Target, a plasmid maintenance system killer protein from Bacteroidota: MIEKFKHKGLKLYWTKGDSSKIPSEMLVKVRLILDLLDNVEAVPQDFEPFKNLRIHPLKGDLKGFWSLDVTGNYRIVFKFEDKNAYEIDLIDTH

Starting antibody Fv: VH: QVQLVQSGAEVKKPGASVKVSCKASGYTSPDDYAHWVRQAPGQGLEWMGYILPAMRMTKYNEKFKGKATMTSDTSASTAYMELSSLRSDDTAVYYCARIPLENPTMVYWGQGTTVTVSS VL: DIVMTQSPSTLSASVGDRVTITCKASQSISIVLAWYQQKPGKAPKLLISDASTLQSGVPSRFSGSGSGTEFTLTISSLQPDDFATYFCQQYLVTPYTFGQGTKLEIK

Folding the sequences together gives this model.
């Protein structure tokens, strides 16, 4: 289940269908990732079929977060506990 | 190459049910999206919903909730759609379409299954 | 639900003509629009995704343009094989919705 967003643009997209804060080239893949996060029960195991998303844990300042590839240098990062995804953010790794 | 083969035409009485199958062969992953689209005689296309087996996830068009049940058998590379409590206005061609997880701009279509409901 | 409205509903044209079919969305769908061709008794065939991306194997006489709420499909020089019904579809937000279709007929 999606519990909480850190990124306001992702929140608008998920809750209201308002895509204005998300680059157009990312919209379909962002929606796929959010659909997955709302339905995932185990991380990273449930992402195994999604090899192109390259699920991996983060280190350093983002320790405790998982990362999913969107496009180029953009990632969706999140924390996961008790079947819930929270602190969901869209970041540019450049 | 990827082929989707649907089950054969069905003729049903009102109140019955029908289960349409859609078997994939080729490179289509059993975990890919399976969408269902209907087309009533002489009408346009209407999206019914999808199943995403990889996440055990279904999404229904609200219009078809309670009418349609989408399931999958990943070991048989087959998606199913069951229509319950059939009425004459359920008469249509039902298409399956599969969309690869890694390239969602590619769409593979089944040949369609004609379901006729007549009293 | 996002309503997709096509115009015209029927278009009569001759081989060699340039034809344009329009599709209007009831709210912005960015570029998340597909064009399909359907011949009688056949499944739909995807021509264009993301408003303007031509699918592999689709002749270059087909093109798409637009963003937001207004989109066009253009056939630059109509061929006999192009007489069919054409549908636009938005796939940004569920329920995904199709336009009512445009039947392209031989004049």
């Amino acid at each position: 289940m999606i519990e909480k967003f850190k990124h306001k643009g992702l929140k608008l997209y998920w809750t209201k269908g308002d895509s204005s804060k998300i680059p157009s080239e990312m919209l379909v893949k962002v929606r796929l990732i959010l659909d997955l996060l709302d339905n995932v029960e185990a991380v990273p195991q449930d992402f195994e079929p999604f090899k192109n998303l390259r699920i991996h844990p983060l280190k350093g300042d983002l320790k405790g977060f998982w990362s999913l590839d969107v496009t180029g240098n953009y990632r969706i990062v999140f924390k996961f506990e008790d079947k819930n995804a929270y602190e969901i953010d869209l970041i540019d790794t450049h | 190459q990827v082929q989707l083969v649907q089950s054969g035409a069905e003729v049903k009485k009102p109140g019955a049910s029908v289960k349409v199958s859609c078997k994939a062969s080729g490179y289509t992953s059993p975990d890919d999206y399976a969408h269902w689209v209907r087309q009533a005689p002489g009408q346009g296309l209407e999206w019914m919903g999808y199943i995403l087996p990889a996440m055990r996830m279904t999404k229904y068009n609200e219009k078809f909730k309670g009418k349609a049940t989408m399931t999958s058998d990943t070991s048989a590379s087959t998606a199913y759609m069951e229509l319950s409590s059939l009425r004459s206005d359920d008469t249509a061609v039902y298409y399956c379409a599969r969309i690869p997880l890694e390239n969602p701009t590619m769409v593979y279509w089944g040949q369609g299954t004609t379901v006729t409901v007549s009293s | 639900d996002i309503v997709m409205t096509q115009s015209p509903s029927t278009l009569s044209a001759s081989v060699g003509d340039r034809v344009t079919i329009t599709c209007k969305a009831s709210q912005s769908i960015s570029i998340v629009l597909a064009w399909y061709q359907q011949k009688p008794g056949k499944a739909p065939k995807l021509l264009i995704s993301d408003a303007s991306t031509l699918q592999s194997g689709v002749p270059s006489r087909f093109s798409g343009s637009g963003s937001g709420t207004e989109f066009t499909l253009t056939i630059s020089s109509l061929q006999p094989d192009d007489f069919a019904t054409y549908f636009c579809q938005q796939y940004l937000v569920t329920p995904y919705t199709f336009g009512q279709g445009t039947k392209l007929e031989i004049k």

The site is mostly helical. The heavy chain covers a hydrophobic patch formed by target L32, L36 and the loop residues P49 and F50, bordered by acidic D35, E41 and D46. The light chain meets target Y13, L27 and V28 and hydrogen-bonds to R31. Numbering runs sequentially along each chain. All structures here, and all verdicts on whether binding rises, falls or holds, come from computation rather than measurement. Each mutant is built on and compared with the incumbent, the best design so far.

## Mutant 1

What happens with heavy-chain R56Y and light-chain Y91E?

Result: The mutant is predicted to bind far worse. Light-chain Y91 rests against target V28 and hydrogen-bonds through its backbone to R31, while heavy-chain R56 only grazes target E41. A charge beside valine may be costly, but the mutant cannot be placed reliably, and either swap could be responsible.

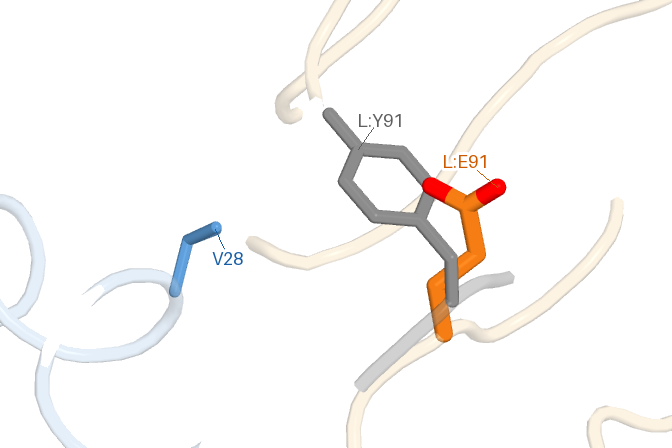
Light-chain Y91E near target V28, with the old side chain gray, the new orange and the target blue. In every panel, a dashed line is a polar contact in that particular model; the text counts only contacts that most of the models share.

## Mutant 2

How do heavy-chain L52Q and L101A fare?

Result: This is a poorer predicted binder. Both leucines reach target F50, L52 only lightly. The pose changes, leaving Q52 without a lasting contact and A101 brushing target K51. Less hydrophobic cover for F50 is a plausible cause.

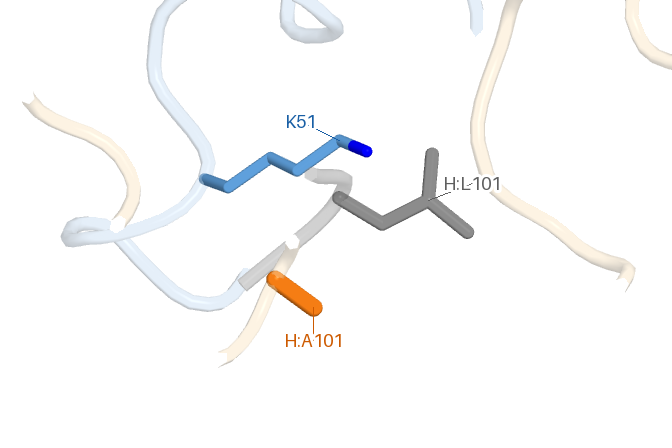
Heavy-chain L101A near target K51, with the old binder laid onto the new pose.

## Mutant 3

What if the heavy chain is trimmed by L52A and A54G?

Result: It is predicted to bind worse. In the incumbent, A54 sits against target P49 and F50, and L52 skims target L36 and F50. The mutant has no dependable pose, perhaps because both swaps remove carbon from this patch and glycine also loosens the loop.

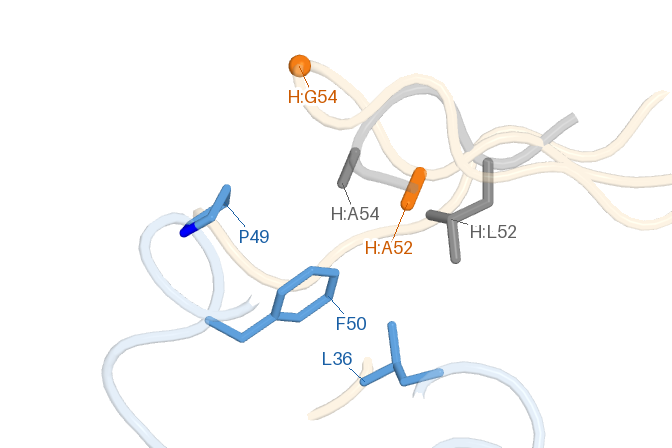
Heavy-chain L52A and A54G near target L36, P49 and F50.

## Mutant 4

What does light-chain L92D do alone?

Result: It makes a far poorer predicted binder. L92 lies against target Y13 and L27, its backbone hydrogen-bonded to R31. No reliable pose emerges with aspartate, whose charge probably suits this nonpolar surface badly.

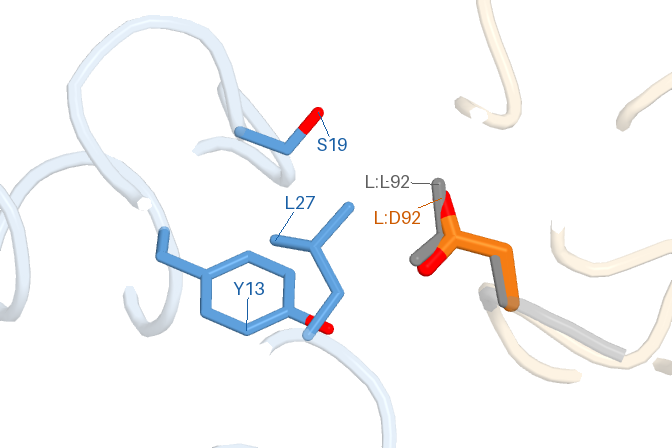
Light-chain L92D, laid onto the earlier pose, near target Y13, S19 and L27.

## Mutant 5

And the uncharged light-chain swaps S30Q and L92M?

Result: Predicted binding is far worse. S30 lightly touches target S24 and L27, beside the L92 contacts with target Y13 and L27. The mutant's placement is uncertain, so its contacts explain nothing, though the longer side chains may fit poorly.

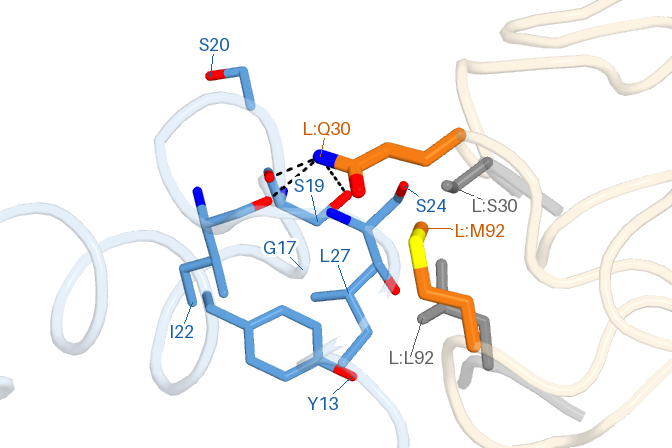
Light-chain S30Q and L92M near target Y13, S19, S24 and L27.

## Mutant 6

What about light-chain S30N and L92V?

Result: The mutant is predicted to bind about as well, and the incumbent stays. N30 settles against target S24 and L27. V92 loses target L27 and R31 but keeps Y13, adding a backbone hydrogen bond to it. Light-chain V93 gains target G17, while light-chain Y91 loses target V28 and R31. Gains and losses seem to cancel.

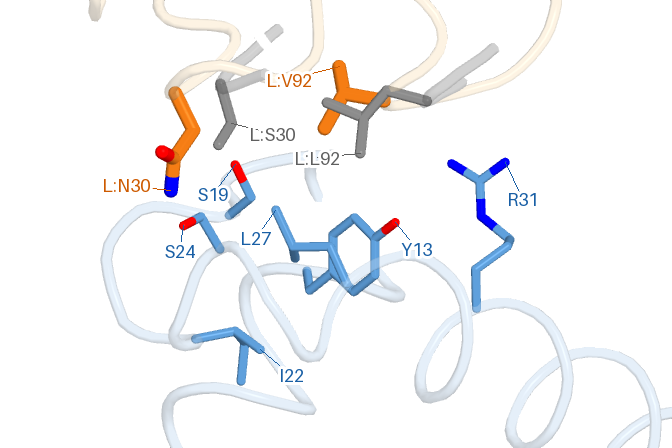
Light-chain S30N and L92V near target Y13, S24, L27 and R31.

## Mutant 7

Where do heavy-chain R56K and light-chain L92E lead?

Result: The pair gives a far poorer predicted binder. R56 hardly reaches target E41, whereas L92 engages target Y13, L27 and R31. The mutant has no trustworthy pose, but its resemblance to L92D makes the acid the likelier culprit.

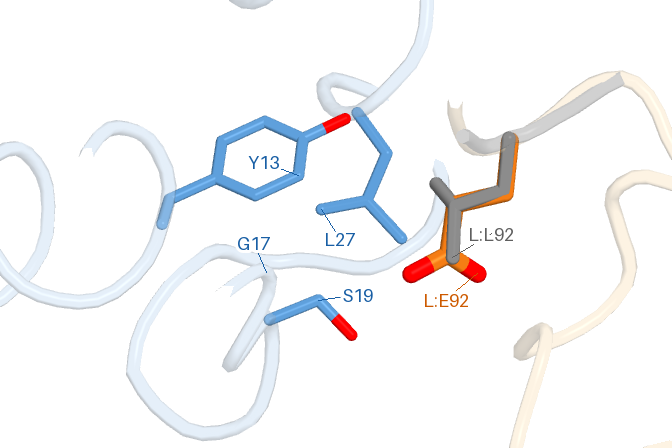
Light-chain L92E, laid onto the earlier pose, near target Y13 and L27.

## Mutant 8

What follows from heavy-chain N103E and light-chain V93L?

Result: This mutant is predicted to bind better and becomes the incumbent, carrying both swaps. L93 reaches target G17, where valine has no stable contact. Heavy-chain 103 holds no contact in either form. Leucine's extra reach may explain the gain, though it is not tested alone.

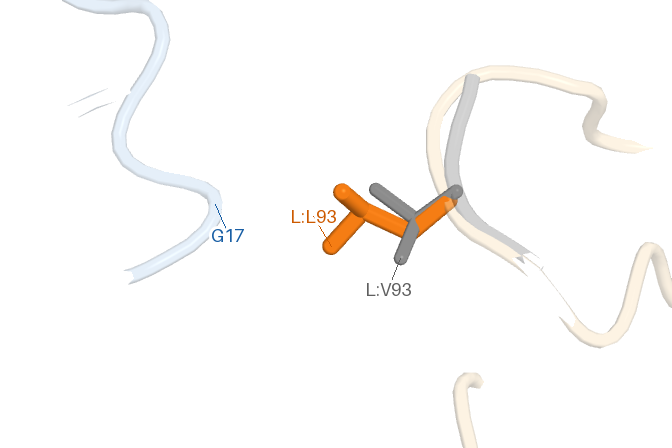
Light-chain V93L near target G17.

## Mutant 9

How does the design respond to heavy-chain A54M and light-chain L93T?

Result: It is predicted to bind far worse, with no reliable placement. Methionine may crowd target P49 and F50, where alanine fits, and the shorter, polar threonine may give up leucine's contact with target G17.

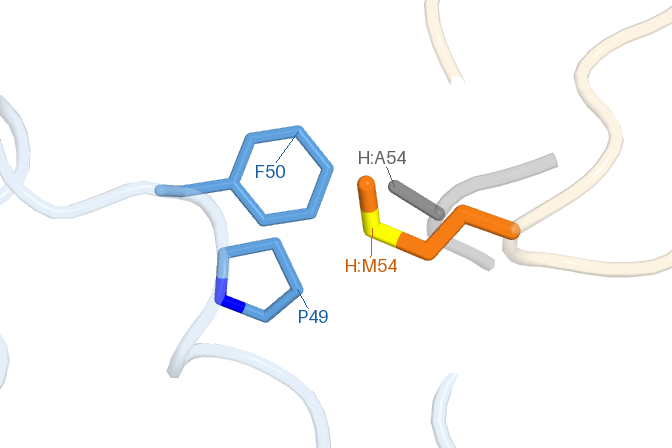
Heavy-chain A54M near target P49 and F50.

## Mutant 10

What would you expect from heavy-chain T28I?

Result: It is a far better predicted binder and the new incumbent. Neither side chain steadily touches the target, but heavy-chain D31 now lies against target F50. The swap may act by adjusting its loop, since direct contacts do not explain the gain.

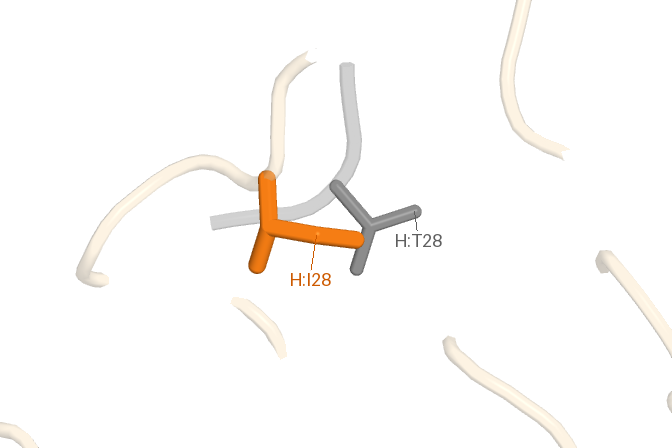
Heavy-chain T28I, with no target residue close enough to draw.

## Mutant 11

What comes of heavy-chain A54G with light-chain S52K?

Result: Binding is predicted to be far worse. Alanine's packing against target P49 and F50 dwindles to glancing contact, and light-chain 52 engages nothing either way. Heavy-chain D31 slips from target F50 to P49, and heavy-chain L101 gains target L32. As in mutant 3, the missing methyl group is a suspect.

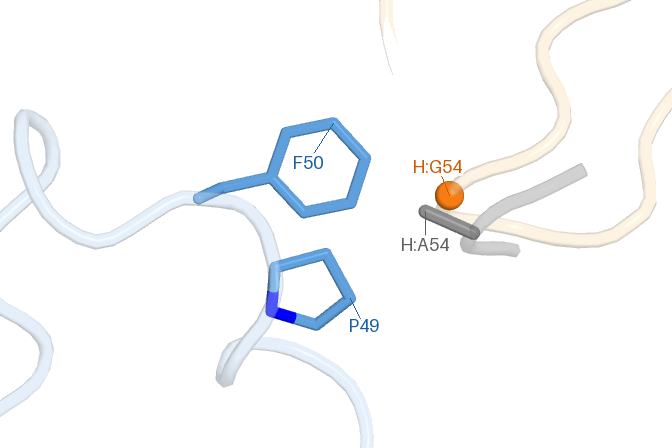
Heavy-chain A54G near target P49 and F50.

## Mutant 12

How about heavy-chain P30Y and E102R?

Result: This is a far poorer predicted binder. Proline and tyrosine both touch target P49, but R102 loses glutamate's salt bridge to target K29 and its contact with N52. Placing a positive charge near that lysine probably contributes.

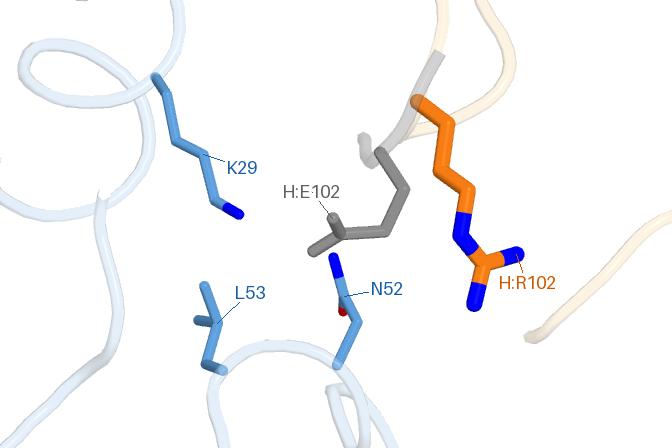
Heavy-chain E102R near target K29, N52 and L53.

## Mutant 13

What do heavy-chain E102L and light-chain Y91I bring?

Result: The mutant is predicted to bind far worse. L102 still touches target K29 and N52 but cannot form the salt bridge, and I91 loses target V28 and R31. Heavy-chain L101 gains target L32, while heavy-chain M55 loses target D46. Mutant 6 tolerates losing those Y91 contacts, which hints that the charge matters.

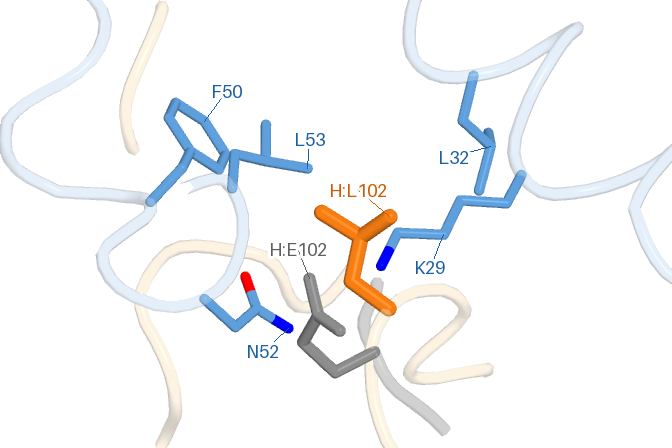
Heavy-chain E102L near target K29, L32 and N52.

## Mutant 14

What if heavy-chain L101F accompanies the heavy-chain reversal E103N?

Result: A better predicted binder emerges, and both swaps pass into the incumbent. Where leucine meets only target F50, phenylalanine spans K29, L32, L36, F50 and L53. Heavy-chain 103 still lacks a steady partner, so fuller occupation of this hydrophobic pocket is the likelier explanation.

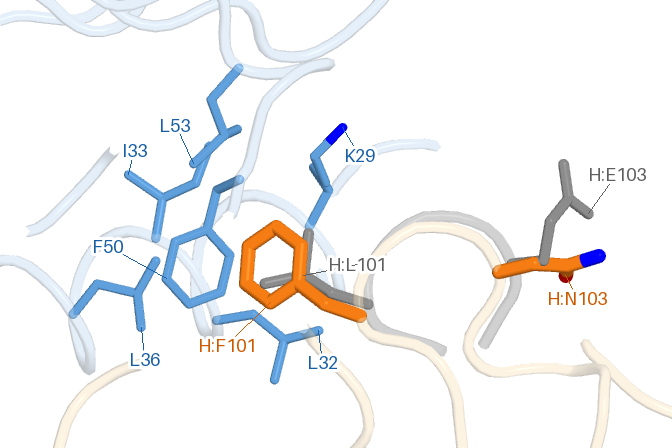
Heavy-chain L101F and E103N with target K29, L32, L36, F50 and L53.

## Mutant 15

How do heavy-chain L52V and F101L compare?

Result: They yield a poorer predicted binder. V52 keeps leucine's contact with target F50, but L101 lets go of target K29 and L36, and heavy-chain E102 loses its salt bridge. New links from heavy-chain Y50 and K59 to target D35, and heavy-chain M57 to target L36, apparently cannot compensate.

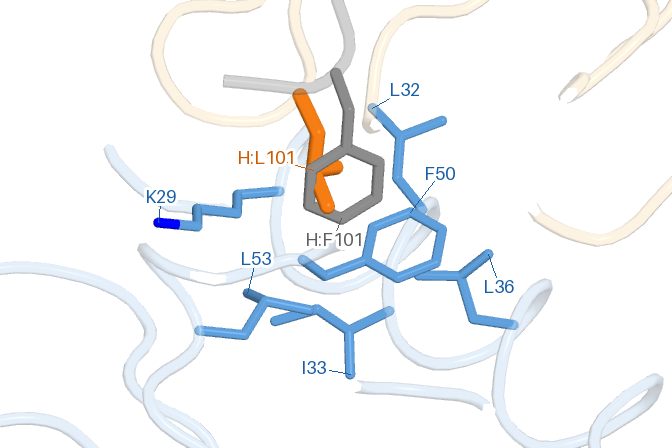
Heavy-chain F101L near target K29, L32, L36, F50 and L53.

## Mutant 16

What does heavy-chain R56K do by itself?

Result: Predicted binding is essentially unchanged, so the incumbent remains. Here R56 forms salt bridges with target E41 and D46. Lysine keeps neither, while light-chain L92 gains target S19. These bridges may be worth little, as is common for charges exposed to water.

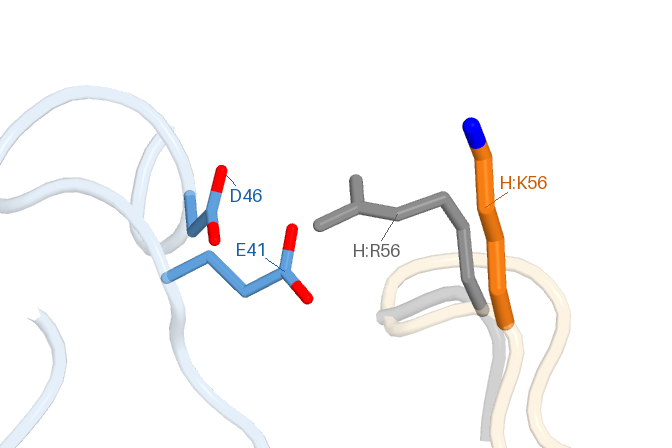
Heavy-chain R56K near target E41 and D46.

## Mutant 17

What does adding a hydroxyl through heavy-chain F101Y do?

Result: The mutant is predicted to bind worse. Tyrosine touches the same target residues, while heavy-chain K59 and E102 gain polar bonds to target D35 and N52, respectively. The contacts do not explain the drop, but burying a hydroxyl among hydrophobic residues might.

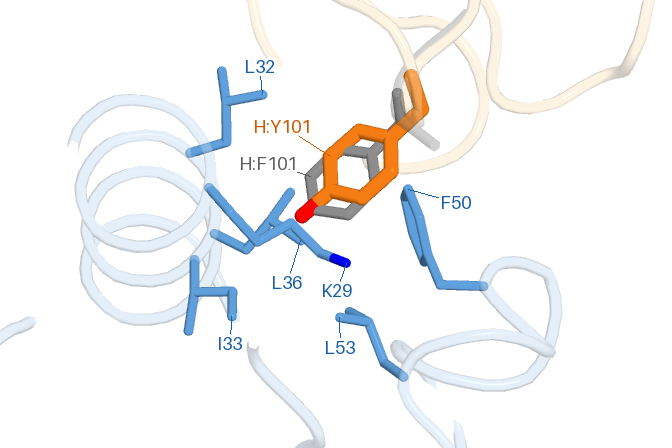
Heavy-chain F101Y near target K29, L32, L36, F50 and L53.

## Mutant 18

How does heavy-chain M55W fare?

Result: It is a comparable predicted binder, and the incumbent stands. Tryptophan keeps target L36, N39, V40, D46 and F50, loses F47 and hydrogen-bonds to the D46 backbone. Heavy-chain P30 and K59 gain contacts as Y33, A54 and R56 lose some, suggesting an even trade.

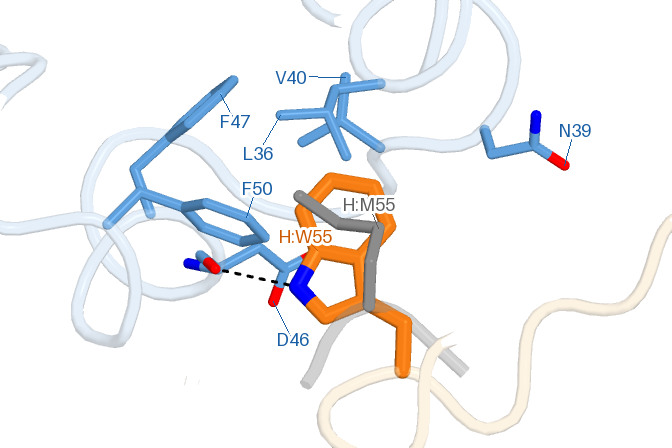
Heavy-chain M55W near target L36, N39, V40, D46, F47 and F50.

## What the target wants

The best design overall is: VH: QVQLVQSGAEVKKPGASVKVSCKASGYISPDDYAHWVRQAPGQGLEWMGYILPAMRMTKYNEKFKGKATMTSDTSASTAYMELSSLRSDDTAVYYCARIPFENPTMVYWGQGTTVTVSS VL: DIVMTQSPSTLSASVGDRVTITCKASQSISIVLAWYQQKPGKAPKLLISDASTLQSGVPSRFSGSGSGTEFTLTISSLQPDDFATYFCQQYLLTPYTFGQGTKLEIK

It carries heavy-chain T28I and L101F and light-chain V93L. It is predicted to bind far better than the start, with a confidently modelled interface.

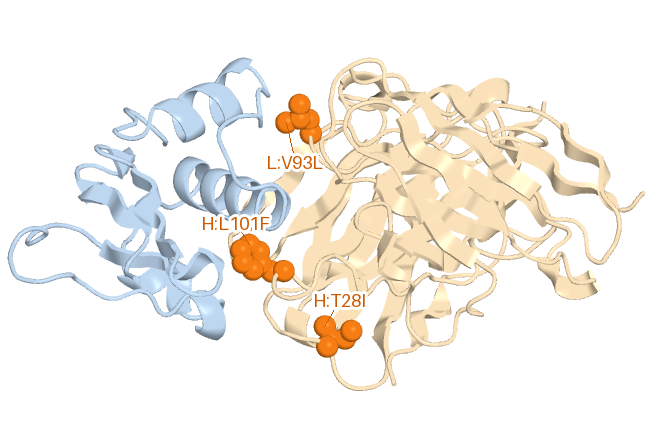
The final complex, target pale blue and binder pale orange, with side chains that differ from the start as orange spheres.

The predictions favor close hydrophobic cover of target L32, L36, P49 and F50. On the heavy chain, that means phenylalanine at 101, methionine or tryptophan at 55 and, judging from paired swaps, leucine at 52 and alanine at 54. They also favor heavy-chain E102 opposite target K29, and heavy-chain I28, apparently acting indirectly.

On the light chain, they favor keeping Y91 and Y96 around target R31, a branched hydrophobic residue at 92 against target Y13, and probably leucine at 93 to reach target G17.

They disfavor acids at light-chain 92 and tyrosine at heavy-chain 101. Less certainly, because the swaps come in pairs, they argue against an acid at light-chain 91, glycine or bulk at heavy-chain 54, and removing or reversing the charge at heavy-chain 102.